# Side-chain replacements in an antibody Fv against a DUF465 protein

An arginine projecting from a target helix, met by two antibody loops at once, marked this highly charged site. The target was a DUF465 domain-containing protein from Bacteria candidate phyla. Binding was never measured; all structures and outcomes here were computed predictions.

Target sequence: MADSEPLIERLAAENHEFRKLREEHRKYEEELATLNSRGFLSADQQWRVSELKKLKLIAKDRMEVIVRQARAGAHA

Starting Fv: VH: QVQLQQSGPRLVRPSQTLSLTCAISGDSVSSTFVAWSWIRQSPSRGLEWLGRTRYLGRWRNDYAVSVKSRITVNPDTSRNQFTLQLNSVTPEDTALYYCARGDDVLGEYPFSYWGQGTLVTVSS VL: QSALTQPASVSGSPGQSITISCTGTSSDIGDDNSVTWYQQHPDKAPKVLLYYNDLRASGVSSRFSGSKSGNTASLTISGLQAEDQADYHCSSSDSLRGWVFGGGTKLTVL

HC and LC denote the binder's heavy and light chains, each numbered sequentially rather than by an antibody scheme. Each mutant was compared with the baseline, the best design up to that point.

## 1. HC Arg101→Phe

With HC Arg101→Phe introduced, predicted affinity fell sharply. This CDR-H3 arginine had hydrogen-bonded to the backbone of target Ala2, and the mutant could not be placed reliably. Phenylalanine cannot donate that bond, though it may also have disturbed the loop's base.

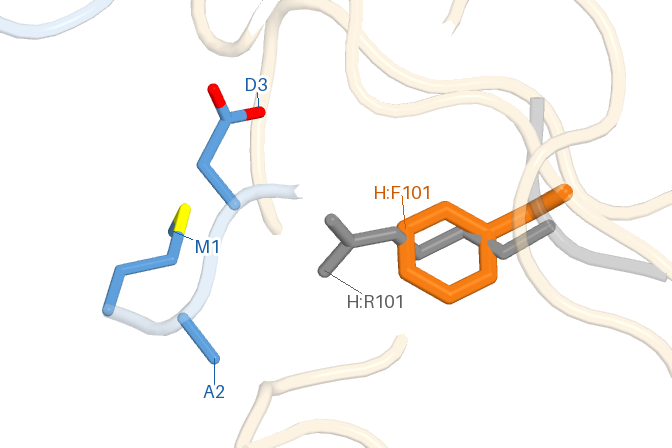
HC Arg101→Phe overlaid on the baseline pose, with the old side chain gray, the new one orange and target Met1, Ala2 and Asp3 blue. The close-ups each come from a single predicted structure, whose polar contacts are dashed; the discussion ignores those that don't recur across predictions.

## 2. HC Phe33→Gln + LC Ala57→His

The binder bearing this pair was predicted to stick far worse than the baseline. In CDR-H1, Phe33 had rested against target Arg22 and Arg26; glutamine hydrogen-bonded to Arg22 but left Arg26. LC position 57 only grazed target Glu5 either way, and hydrogen bonds to target Ala2 and Ser4 vanished elsewhere. Losing the ring was a plausible cause, though the replacements were not separated.

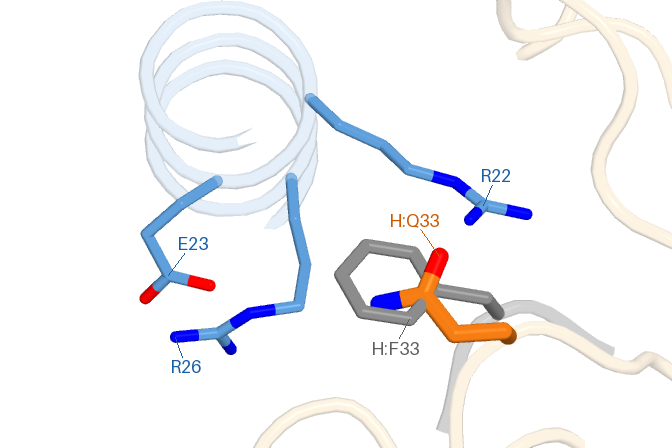
HC Phe33→Gln beside target Arg22, Glu23 and Arg26.

## 3. HC Glu108→Tyr

Introduced into CDR-H3, Glu108→Tyr severely compromised modelled affinity. Glutamate had formed a salt bridge with target Lys60, whereas tyrosine found no lasting partner. The binder shifted and lost packing against target Ser4, Ile8 and Glu30, suggesting that the charge pair had helped to position it.

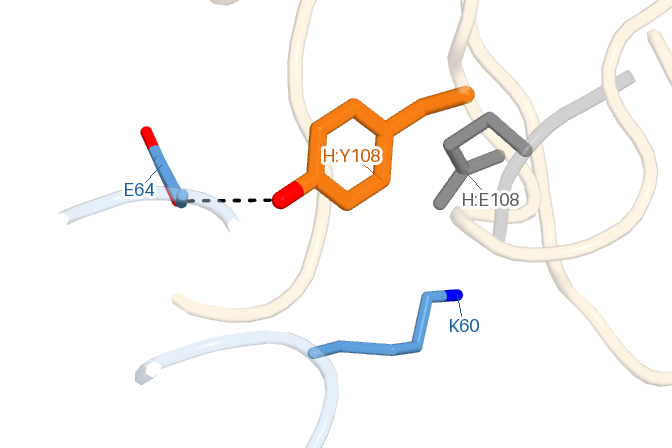
HC Glu108→Tyr near target Lys60 and Glu64.

## 4. HC Arg54→Leu + HC Asp104→Glu

Modelled with the target, this mutant appeared to be a much weaker binder. Arg54 in CDR-H2 had paired with target Glu29, and Asp104 in CDR-H3 had made a backbone hydrogen bond with target Arg22. No dependable complex emerged. Leucine cannot form a salt bridge, but the longer acid may have contributed too.

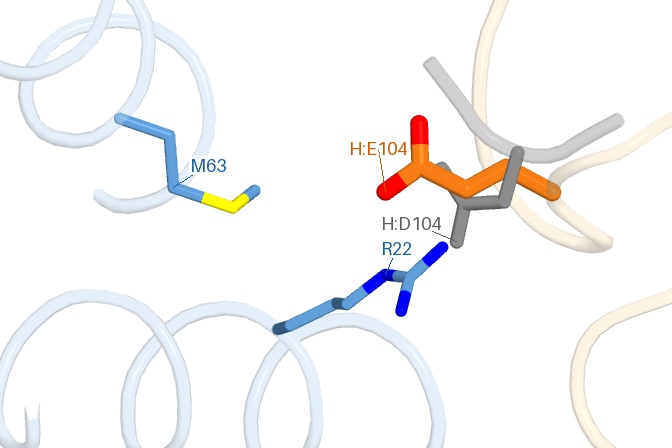
HC Asp104→Glu overlaid on the baseline pose, near target Arg22 and Met63.

## 5. HC Phe33→Leu

With HC Phe33→Leu alone, computed affinity dropped steeply. Packing against target Arg22 and Arg26 gave way to an uncertain binding mode. Hydrophobicity was apparently insufficient: a broad aromatic face probably suited these arginines better than leucine or the earlier glutamine did.

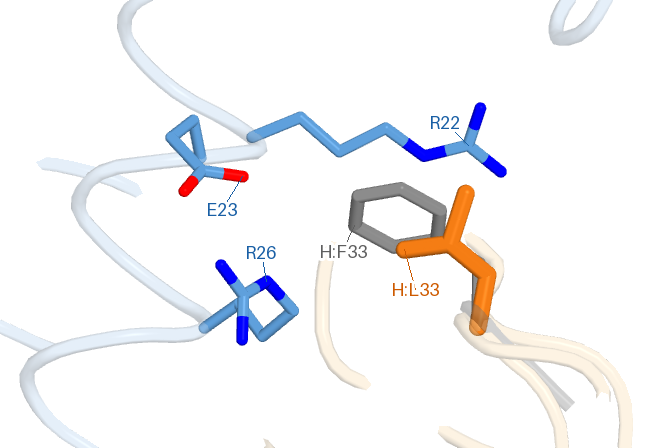
HC Phe33→Leu with target Arg22, Glu23 and Arg26.

## 6. HC Arg101→Ser + HC Leu106→Asp

The binder carrying both replacements was expected to hold the target far less well. In CDR-H3, Arg101 had bonded to target Ala2, and Leu106 had nestled against target Met63, Glu64 and Val67. The mutant found no convincing placement. Aspartate likely fitted poorly on a greasy patch beside an acid, although serine could have shared the blame.

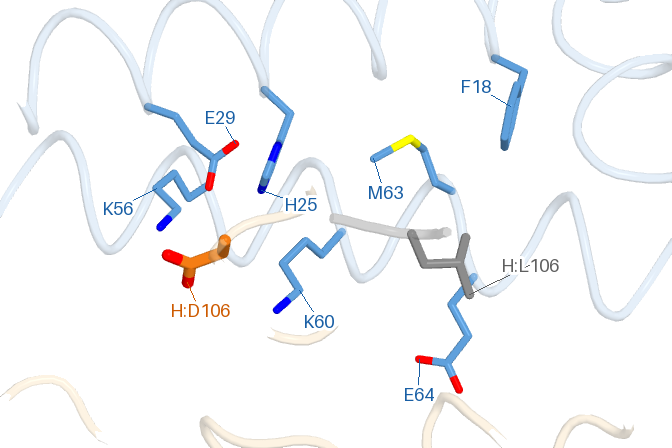
HC Leu106→Asp overlaid on the baseline pose, near target Phe18, Met63 and Glu64.

## 7. HC Arg60→Lys + LC Ser58→Arg

Together, these replacements badly compromised predicted affinity. Arg60 in CDR-H2 had bridged to target Glu30, touched Ala33 and hydrogen-bonded to Thr34, while Ser58 in CDR-L2 had a backbone hydrogen bond with target Glu5. Lysine keeps the charge but lacks arginine's forked bonding group. With the mutant's pose unresolved, neither replacement could be singled out.

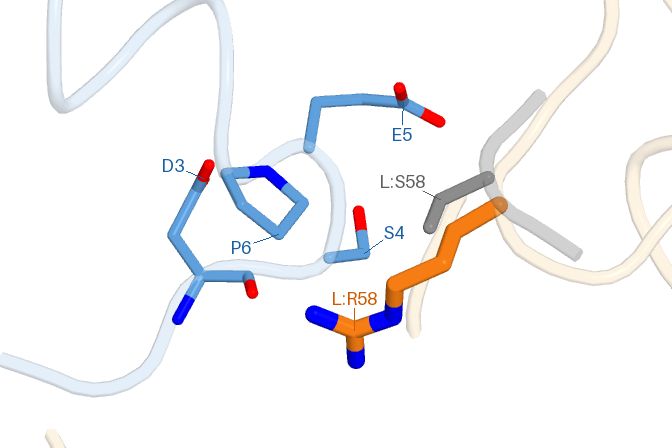
LC Ser58→Arg overlaid on the baseline pose, beside target Ser4, Glu5 and Pro6.

## 8. LC Asp32→Trp + LC Ser58→Leu

In the modelled complex, this mutant seemed a far weaker binder. Asp32 in CDR-L1 had lain against target Leu57, yet the larger tryptophan merely brushed Leu57 and Lys60. LC Leu58 traded the backbone bond with target Glu5 for contact with Pro6. HC contacts with target Ala2, Arg26 and Glu30 also went, so the added bulk may have unsettled the wider interface.

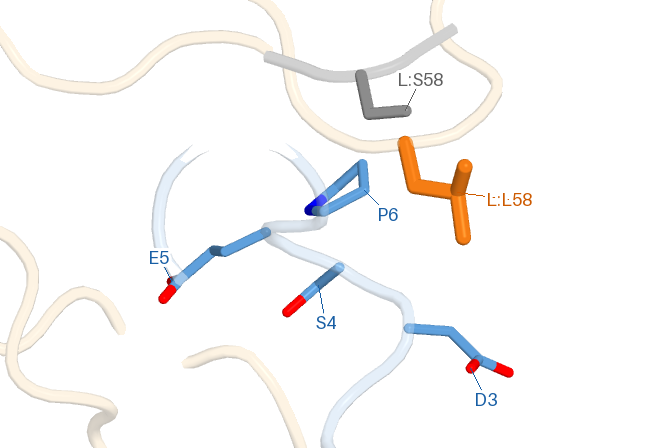
LC Ser58→Leu beside target Glu5 and Pro6.

## 9. HC Leu56→Phe + HC Asp103→Asn

With this pair introduced, predicted affinity fell greatly. Leu56 in CDR-H2 had packed against target Glu29 and Glu30, with a backbone bond to Arg26. HC Asp103 had bonded to target Ser4, close to the like-charged Asp3. Asparagine should have eased that repulsion, but no trustworthy pose resulted, leaving the cause unclear.

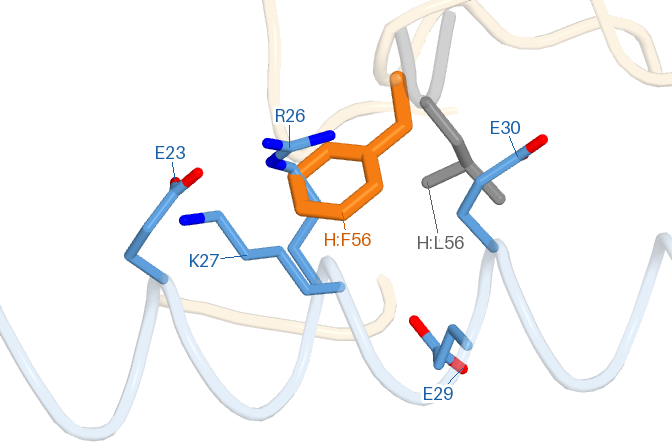
HC Leu56→Phe overlaid on the baseline pose, near target Arg26, Glu29 and Glu30.

## 10. HC Asp103→His + LC Ala57→Arg

The binder bearing these replacements was predicted to stick about as well as the baseline, which was retained. HC His103 exchanged the bond to target Ser4 and the repulsion from Asp3 for hydrogen bonds to Glu9 and Arg22. LC Arg57 scarcely reached the target. LC Tyr52 gained a bond to target Glu64, but other contacts with Ala2, Ser4 and Ile8 lapsed, so gains and losses perhaps cancelled.

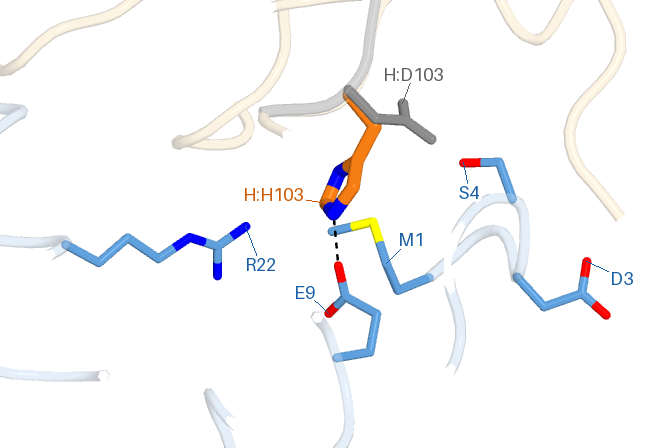
HC Asp103→His among target Asp3, Ser4, Glu9 and Arg22.

## 11. HC Tyr55→Pro + LC Tyr51→Asp

Introduced together, these replacements improved computed affinity, and the mutant became the baseline. In CDR-H2, Tyr55 had lacked a steady partner, whereas Pro55 made a backbone hydrogen bond with target Arg26. In the LC framework, Asp51 gave up tyrosine's contact with target Glu5.

The binder shifted, bringing HC Thr32 against target Arg26 and HC Leu106 against target Ile8, while LC Tyr52 hydrogen-bonded to target Glu64. HC Leu56 lost its backbone bond, and HC Arg60 its bridge to target Glu30. Proline may have stiffened the loop favorably, but neither replacement was tested alone.

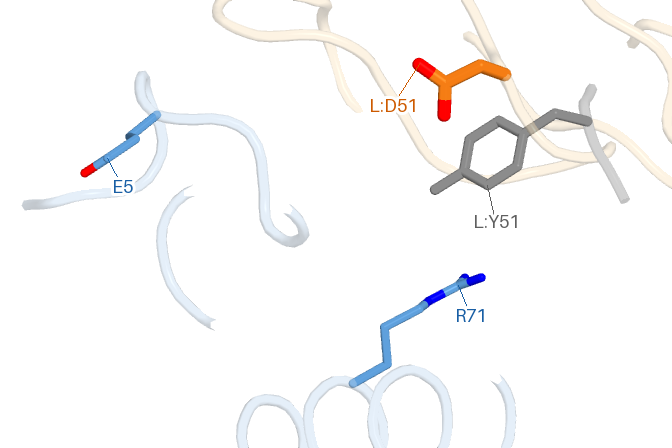
LC Tyr51→Asp with target Glu5 and Arg71.

## 12. LC Leu55→Trp

The LC Leu55→Trp mutant was modelled as a stronger binder and was carried forward. In the shifted pose, this CDR-L2 leucine had touched target Val67 and Arg71; tryptophan covered Arg68 as well. Its broad ring plausibly suited the valine and the long arginine side chains, outweighing lost packing at target Ile8 and a lost bridge from LC Asp54 to target Arg71.

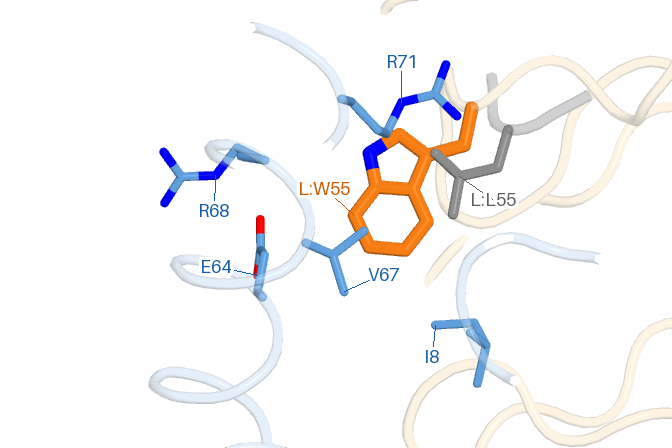
LC Leu55→Trp beside target Val67, Arg68 and Arg71.

## 13. HC Asp104→Tyr + LC Trp55→Ser

With both replacements in place, predicted affinity plunged. HC Asp104 had by now formed a salt bridge with target Arg22, and LC Trp55 had covered target Val67, Arg68 and Arg71. The mutant lacked both the charge and the indole ring and could not be positioned with confidence. Either loss might have been responsible.

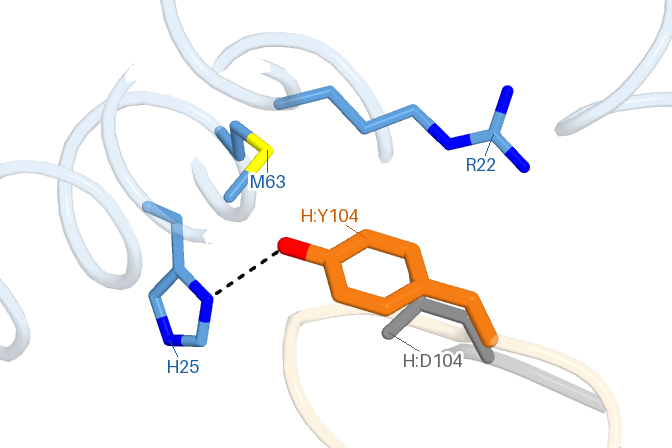
HC Asp104→Tyr near target Arg22, His25 and Met63.

## 14. LC Trp55→Ile

The binder bearing LC Trp55→Ile was expected to stick worse than the baseline. Isoleucine kept target Val67 but missed Arg68 and Arg71, and renewed CDR-H3 packing against target Ile8 did not compensate. As with leucine, an aliphatic side chain seemed too small to span this patch.

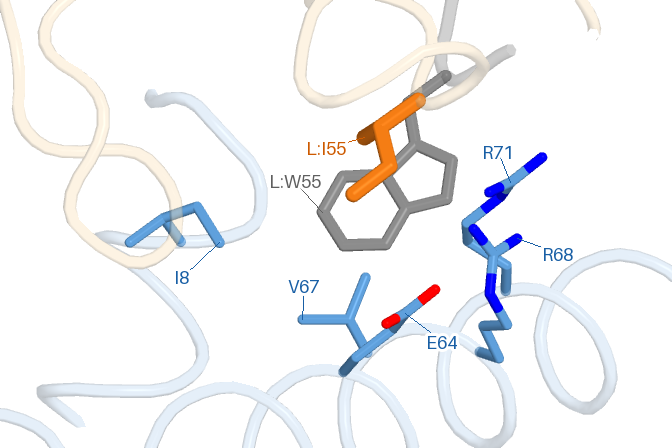
LC Trp55→Ile with target Ile8, Val67, Arg68 and Arg71.

## 15. HC Leu106→Ala

Introduced alone, HC Leu106→Ala severely compromised predicted affinity. Leucine had sat against target Phe18, Met63 and Glu64, and with alanine no reliable complex formed. Consistent with the earlier aspartate mutant, this spot appeared to need nonpolar bulk.

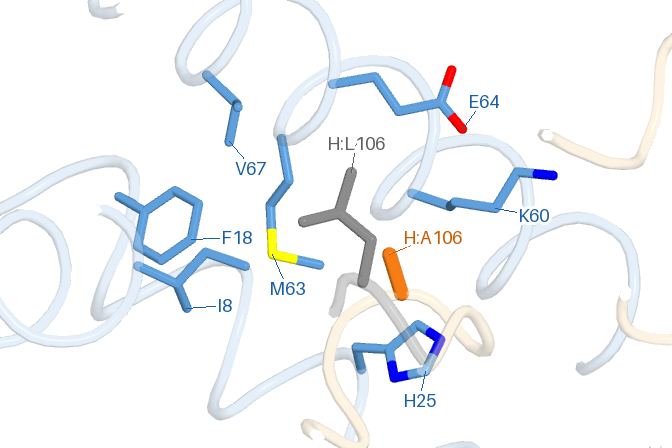
HC Leu106→Ala among target Phe18, Met63 and Glu64.

## The resulting design and what the target favored

Mutant 12 was the best overall, carrying HC Tyr55→Pro + LC Tyr51→Asp + LC Leu55→Trp. It was predicted to bind far better than the starting Fv, with a confidently modelled interface.

Final Fv: VH: QVQLQQSGPRLVRPSQTLSLTCAISGDSVSSTFVAWSWIRQSPSRGLEWLGRTRPLGRWRNDYAVSVKSRITVNPDTSRNQFTLQLNSVTPEDTALYYCARGDDVLGEYPFSYWGQGTLVTVSS VL: QSALTQPASVSGSPGQSITISCTGTSSDIGDDNSVTWYQQHPDKAPKVLLDYNDWRASGVSSRFSGSKSGNTASLTISGLQAEDQADYHCSSSDSLRGWVFGGGTKLTVL

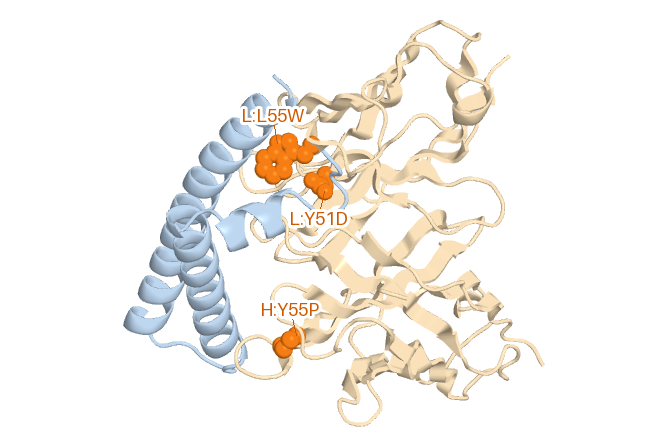
The whole final complex, with the target pale blue, the binder pale orange and side chains that differ from the start as orange spheres.

The predictions favored aromatic faces against the target's arginines: phenylalanine at HC 33 for Arg22 and Arg26, and tryptophan at LC 55 for Arg68, Arg71 and neighboring Val67. They also favored leucine at HC 106 against target Phe18 and Met63, and an acid at HC 108 opposite target Lys60.

Support was less direct for the salt bridges from HC Arg54 to target Glu29 and from HC Asp104 to target Arg22, and for HC Pro55 and LC Asp51, because these positions changed only in double mutants. The predictions argued against trading the rings at HC 33 and LC 55 for aliphatic side chains, shrinking HC Leu106, or putting aromatics in place of HC Arg101 or Glu108.